Q: The target is a VOC domain-containing protein from Microbacteriaceae.

Target sequence: MITGIHTIVYSDDPEATRAYFRDVIGWEFIETSPGWLIFATGPSEGGVHPRTWPGQETPYEQRHELSFFCDDLDATLAELRANGAVIDEEVWQREYGRGLSIPVPGIGRVMLYEPSYEPAWEGAARR

Starting nanobody, numbered sequentially: DVQLVESGGGLVQAGGSLRVSCAASGRSIDRFDMGWFRQAPGKEREFVAAINRDDGSTYYADSVKGRFTISRDSAKNTVYLQMNSLKPEDTAVYYCAASLGGSFLSLVDPSEYDYWGQGTQVTVSS

This is the structural model for those sequences.
């Protein structure tokens, strides 16, 4: 049985990215060999979107997109700032949740997202 | 925040061309997904075109595909809509809009846009 997702991010500066995950985000990790970290990122959700939305001329090239979850965006942003993160965009608000794009060293910008719905792993666990 | 001002509307004959512009101030347009919408009298606002801030991907309503082109000029902080082969049904107020982003976005949805211009009238005579 498939029990989870193992994901790889490709970075222009892997050491800076690993340091950000370890020191700014604060994820726990294991070290499988010197300098090679595997992060414990918590539970996850998966969604499926079409590559082409109505009216879209060019299909989305990527087949996968990574974003970060949190349960309290304001508290999370305060913690990230205290740990040295650059927070340079406004928070957007929609019916499904709130979030923003944050720069992550070596991998560009990643969406940080607080859903207004119950995360999938919580709804599934109650069944 | 960002202010958006459309210009370049006017009266044009069917089959003609027109370029409308959206000048932004306060913040760089490079920080937003940018879109054009239009509203004819008595109708709902409808999607026309959008451009993604990250990769420059463009999106067009089926009714304008092949005739309209969205573009941006970061140096002038301006978004353009080049409208060719205009038809009377293209007559509308054209609105520029900017989006901060979202989780489950389609850029065709006006509810995903945070800032709006005042609009510019385009009238296509037969």

A: Every structure and outcome here is a computer prediction, with no lab measurement behind it.

Q: Gly102, in the binder's CDR3 loop, grazes target Trp92, Tyr96 and Met111. Does Gly102→Val bind worse than the starting baseline?

A: No, it is predicted to be equivalent, so glycine stays. Valine only brushes target Arg94 and Met111, apparently gaining little from its bulk.

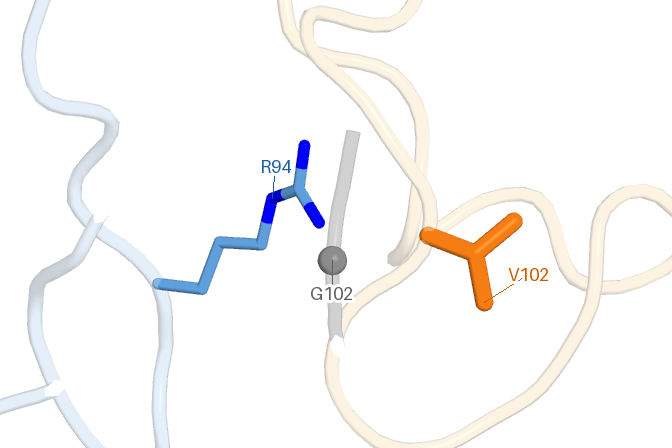
Gly102→Val near target Arg94, with the old binder overlaid on the new pose, the old residue gray, the new orange and the target's blue. Only one of the repeated predictions is pictured each time, with dashes for its possible hydrogen bonds; some don't hold up in repeat predictions, and the text doesn't count them.

Q: Binder Asp30 in CDR1 has no steady contact; in CDR3, Ser99 grazes target Arg94 and Leu100 rests against Trp92. Up, down or flat for Asp30→Ser, Ser99→Leu and Leu100→Pro together?

A: Predicted binding goes far down, and no reliable pose emerges. Proline may distort the loop, but the three effects can't be separated.

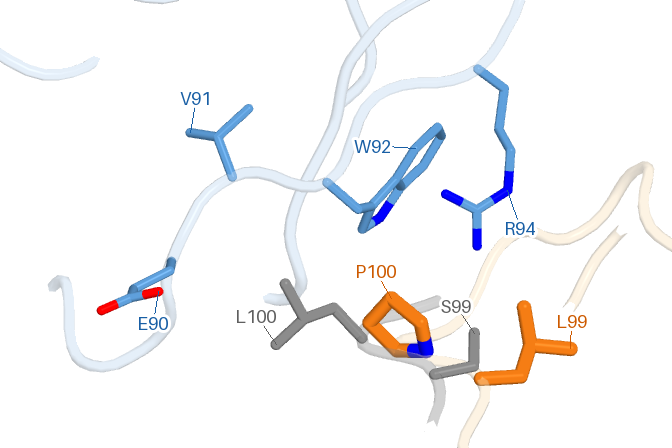
Leu100→Pro and Ser99→Leu near target Trp92 and Arg94.

Q: Is Leu100→Gln alone worth it, at that contact with target Trp92?

A: Probably not; binding is predicted to fall. The pose is uncertain, but a polar amide plausibly covers tryptophan's ring less well than hydrophobic leucine.

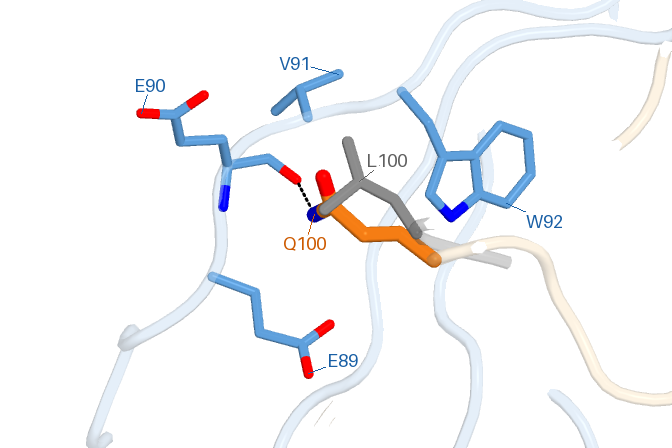
Leu100→Gln near target Glu90 and Trp92.

Q: Next to the lightly touching Gly102, binder Ser103 contacts target Tyr96, Met111 and Tyr113. Binder Glu112 salt-bridges target Arg94 and hydrogen-bonds to Tyr96. Do Gly102→Tyr, Ser103→Trp and Glu112→Ala improve things?

A: It appears not; predicted binding worsens sharply, leaving no dependable pose. Two large rings may crowd the interface, and alanine cannot pair with arginine.

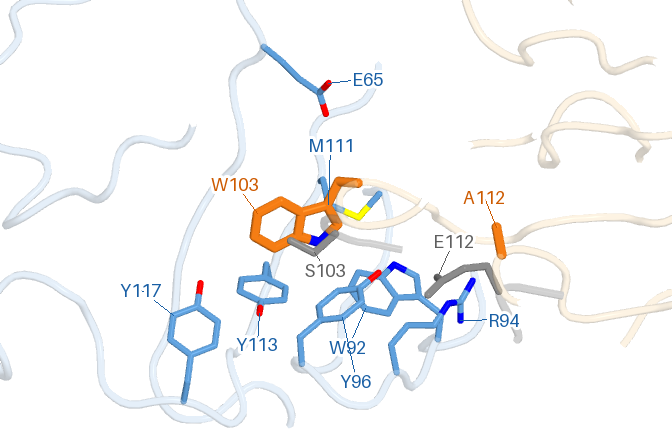
Ser103→Trp and Glu112→Ala near target Arg94, Tyr96 and Met111.

Q: Binder Ser103 also hydrogen-bonds to target Tyr96 through its backbone. Is Ser103→Gly worse than the baseline?

A: No, it is computed to be equivalent, and serine stays. Glycine only skims target His49, Trp53 and Tyr96, but new contacts elsewhere, including binder Tyr59 against target Trp53, may compensate.

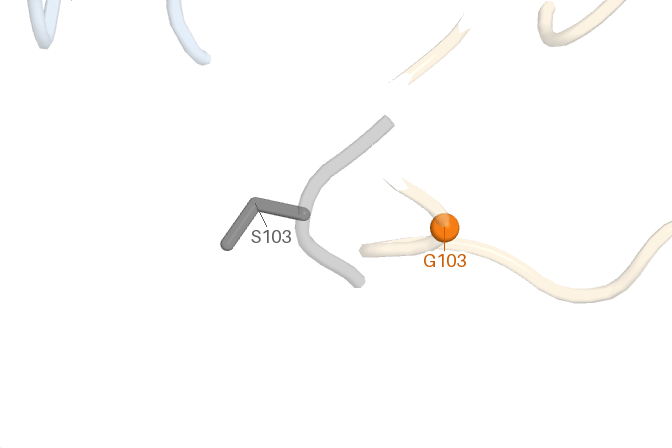
Ser103→Gly, with the old binder overlaid on the new pose.

Q: Asp114 in CDR3 forms another salt bridge with target Arg94. Up, down or flat for Asp114→Leu?

A: Far down in the prediction, with no trustworthy pose. As the only substitution in this step, it suggests that the negative charge beside Arg94 matters greatly.

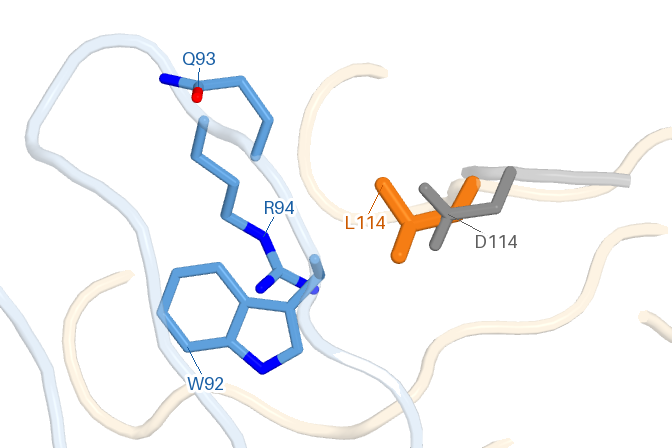
Asp114→Leu near target Trp92, Gln93 and Arg94.

Q: I'm thinking about Glu112→Asp, shortening the binder acid that meets target Arg94 and Tyr96. Worth it?

A: Not for binding; no change is expected, so the baseline stands. Aspartate keeps the salt bridge and backbone hydrogen bond to Arg94 but loses Tyr96, suggesting that contact is dispensable.

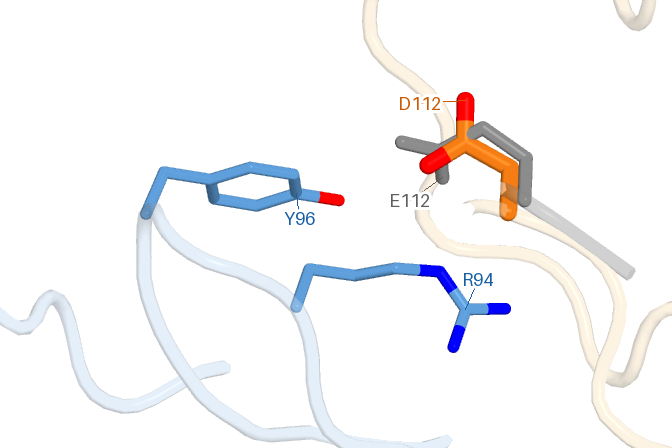
Glu112→Asp near target Arg94 and Tyr96.

Q: Phe104 in CDR3 lies against target Tyr96, Tyr113 and Tyr117. Is the binder improved by Phe104→Leu?

A: It appears not; modelled binding worsens and the pose becomes uncertain. Leucine is hydrophobic too, so the size or flatness of a ring probably counts among these tyrosines.

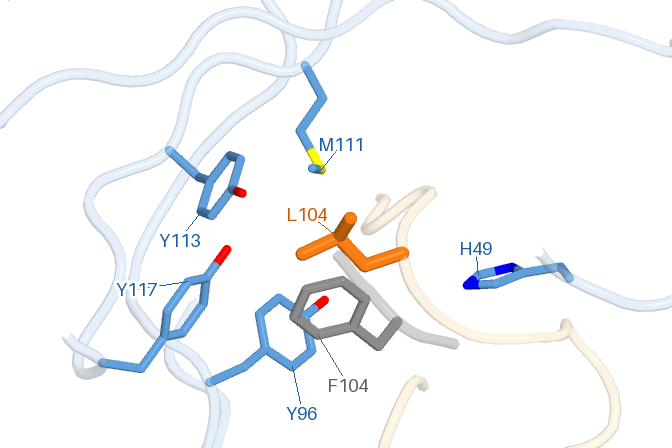
Phe104→Leu near target Tyr96, Tyr113 and Tyr117.

Q: The binder's own Tyr113 grazes target Arg94, while its Ser103 and Phe104 meet target Tyr96. Is combining Ser103→Gly, Phe104→Thr and Tyr113→Ile worse than the baseline?

A: Yes, it is predicted to be much worse, with no reliable placement. Ser103→Gly alone is neutral, so suspicion falls on losing one or both rings.

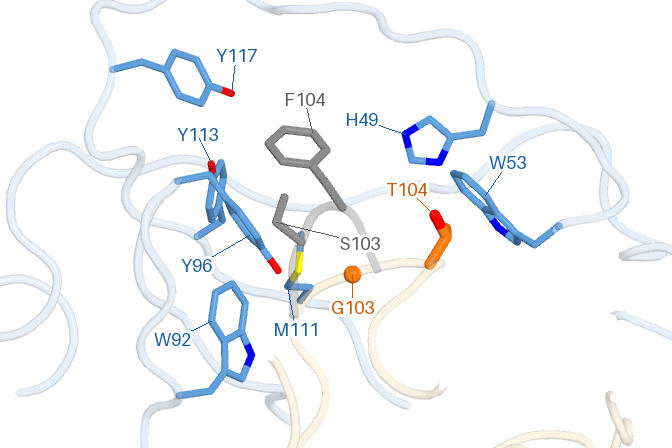
Phe104→Thr and Ser103→Gly, overlaid on the earlier pose, near target Tyr96, Tyr113 and Tyr117.

Q: The backbone of binder Gly101 hydrogen-bonds to target Arg94. Up, down or flat for Gly101→Ser?

A: Flat, by prediction, so glycine remains. Serine hydrogen-bonds to Arg94 and touches target Trp92, but binder Ser103 loses contacts, perhaps cancelling the benefit.

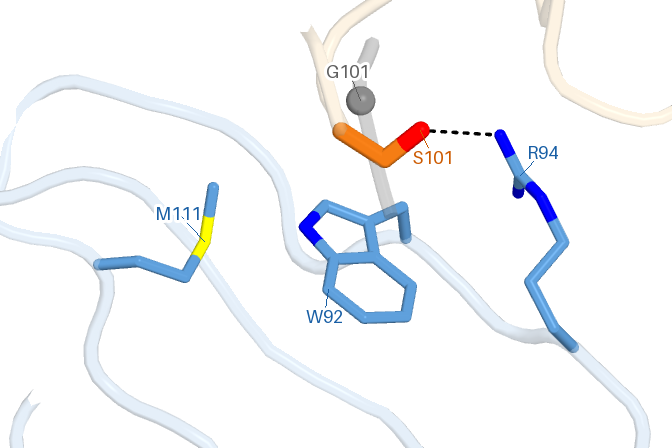
Gly101→Ser near target Trp92, Arg94 and Met111.

Q: Val108 in CDR3 hardly reaches target Pro54. Is Val108→Phe worth it?

A: Probably, yes. A large gain in binding is predicted, and this becomes the baseline. Phenylalanine nestles against target Trp53 and Tyr60, and its backbone hydrogen-bonds to Trp53. The pose shifts, adding a salt bridge from binder Asp54 to target Arg109. The ring likely fills an aromatic patch beyond valine's reach.

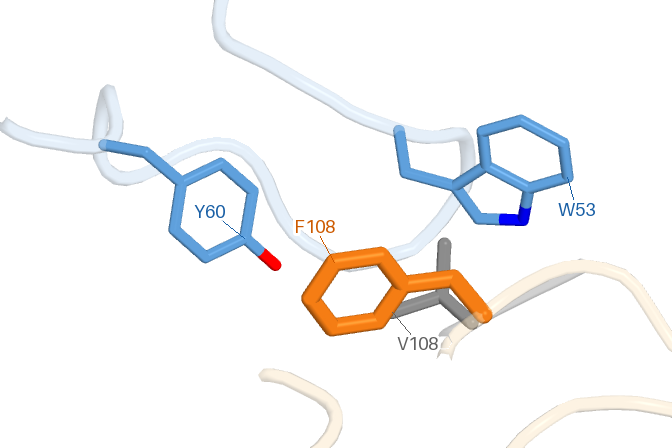
Val108→Phe near target Trp53 and Tyr60, with the old binder overlaid on the new pose.

Q: In this baseline, Leu105 in CDR3 sits against target His49 and Tyr60. Does Leu105→Tyr improve the binder?

A: It appears so; predicted binding rises, and the substitution is kept. Tyrosine retains His49 but leaves Tyr60, which alone doesn't explain the gain. Its hydroxyl may help, since models of the resulting design also show hydrogen bonds to the target backbone at Pro50 and Thr52.

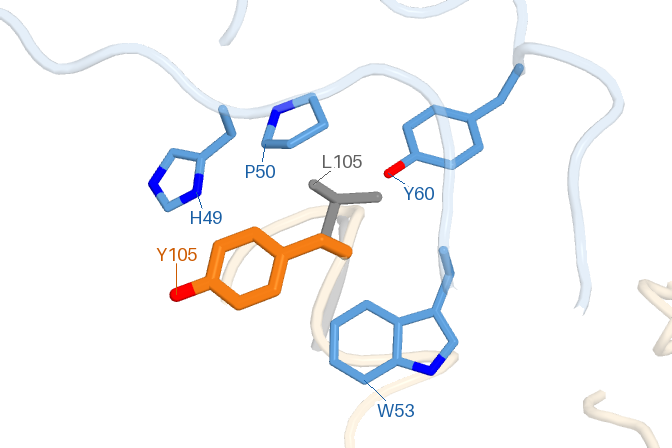
Leu105→Tyr near target His49, Pro50, Trp53 and Tyr60.

Q: Binder Asp55 in CDR2 has no steady contact, Leu100 touches target Glu90 and Trp92, and Phe108 meets target Trp53, Gln56 and Tyr60. Is the variant with Asp55→Asn, Leu100→Arg and Phe108→Ala worse?

A: Yes, far worse in the prediction, without a credible pose. Losing hydrophobic cover on both tryptophans is a likely cause, though no substitution can be singled out.

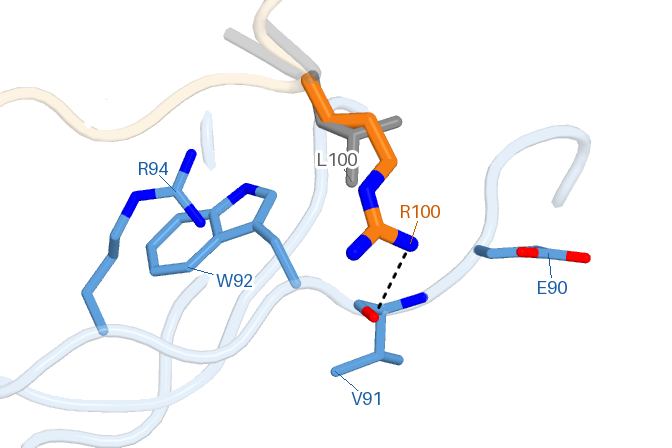
Leu100→Arg near target Glu90, Trp92 and Arg94.

Q: Binder Ser103 and the Phe104 backbone now hydrogen-bond to target Glu65, and the ring touches target Tyr60 and Gln62. Binder Tyr113 has no steady contact. Up, down or flat for Ser103→His, Phe104→Tyr and Tyr113→Lys?

A: Up, as modelled, and all three join the baseline. Tyr104 keeps the Tyr60 and Glu65 contacts, His103 touches the target only lightly, and Lys113 finds no steady partner. Framework Phe47 and Lys65 gain contacts with target Gln56 and Thr58, respectively, so the benefit may be indirect; its source isn't isolated.

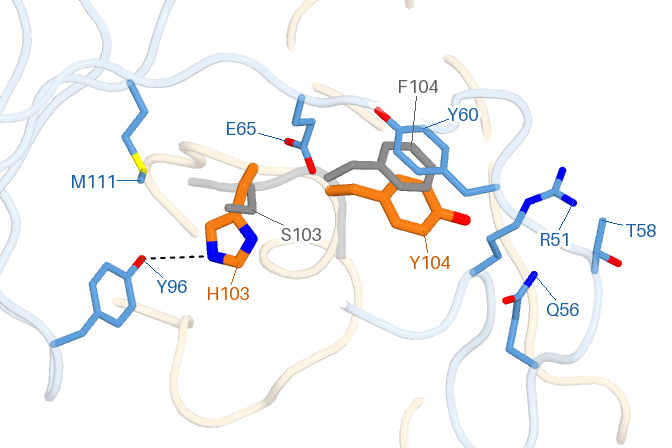
Phe104→Tyr and Ser103→His near target Tyr60, Glu65 and Tyr96.

Q: Binder Phe108 now rests on target Trp53 and Gln56. Would Phe108→Tyr be worth it?

A: Probably not; binding is predicted to fall, so phenylalanine stays. Tyrosine keeps both contacts and adds target Tyr60, but binder Tyr105 loses target Thr52 and Trp53, and binder Phe47 loses Gln56. The extra hydroxyl may unsettle its neighbors.

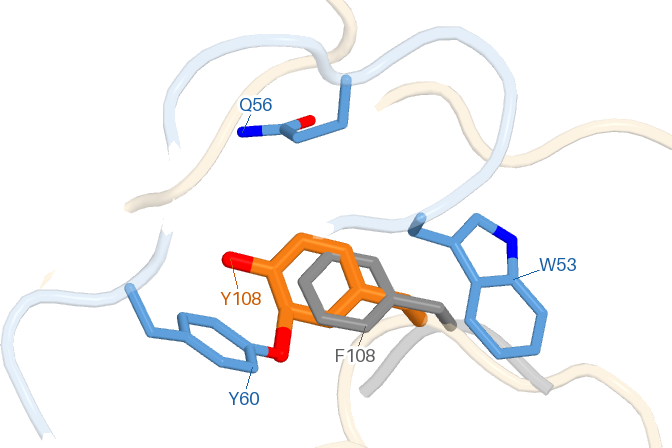
Phe108→Tyr near target Trp53, Gln56 and Tyr60.

Q: Binder Arg31 in CDR1 salt-bridges target Asp88, Tyr105 engages target His49, Pro50, Thr52 and Trp53, and Asp114 pairs with target Arg94. Do Arg31→Tyr, Tyr105→Gly and Asp114→Ser improve the binder?

A: It appears not; computed binding drops steeply. All three replacements make only glancing contact, and salt bridges to target Glu90 and Arg109 also vanish. Lost charge pairing and lost packing probably both contribute.

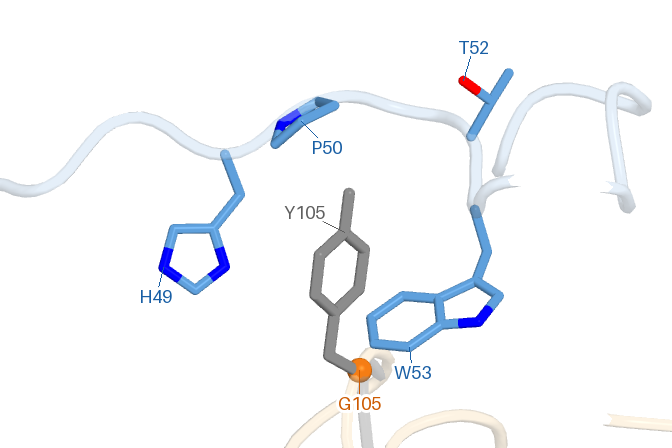
Tyr105→Gly near target His49, Pro50, Thr52 and Trp53.

Q: Which design is best overall?

A: The one carrying Ser103→His, Phe104→Tyr, Leu105→Tyr, Val108→Phe and Tyr113→Lys. It is predicted to bind far better than the start, with a confidently modelled interface.

Final sequence: DVQLVESGGGLVQAGGSLRVSCAASGRSIDRFDMGWFRQAPGKEREFVAAINRDDGSTYYADSVKGRFTISRDSAKNTVYLQMNSLKPEDTAVYYCAASLGGHYYSLFDPSEKDYWGQGTQVTVSS

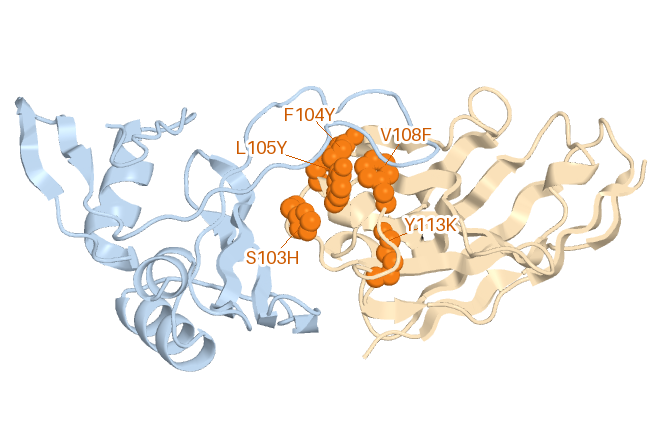
The final complex, with the target pale blue, the binder pale orange and the substituted side chains as orange spheres.

Q: What does this target want from a binder?

A: The predictions favor CDR3 aromatics against the target's loop residues from His49 to Tyr60. At binder position 108, phenylalanine on target Trp53 beats both valine and tyrosine. Tyrosine suits 105, where it can also bond to the target backbone, and 104 seems to need a ring. Nearby, target Trp92 favors hydrophobic Leu100.

They also favor complementary charges. Target Arg94 pairs with binder Asp114 and with either acid at 112. Binder Arg27, Arg31 and Arg53 meet target Glu90, Asp88 and Glu89, respectively, and binder Asp54 meets target Arg109, though no step tests these four pairs individually.

Small substitutions at binder positions 101 to 103 make little predicted difference. The models argue against making 100 polar, removing the charge at 114, or stripping rings from 104, 105 and 108, with the caveat that the ring at 105 is only ever removed alongside other substitutions.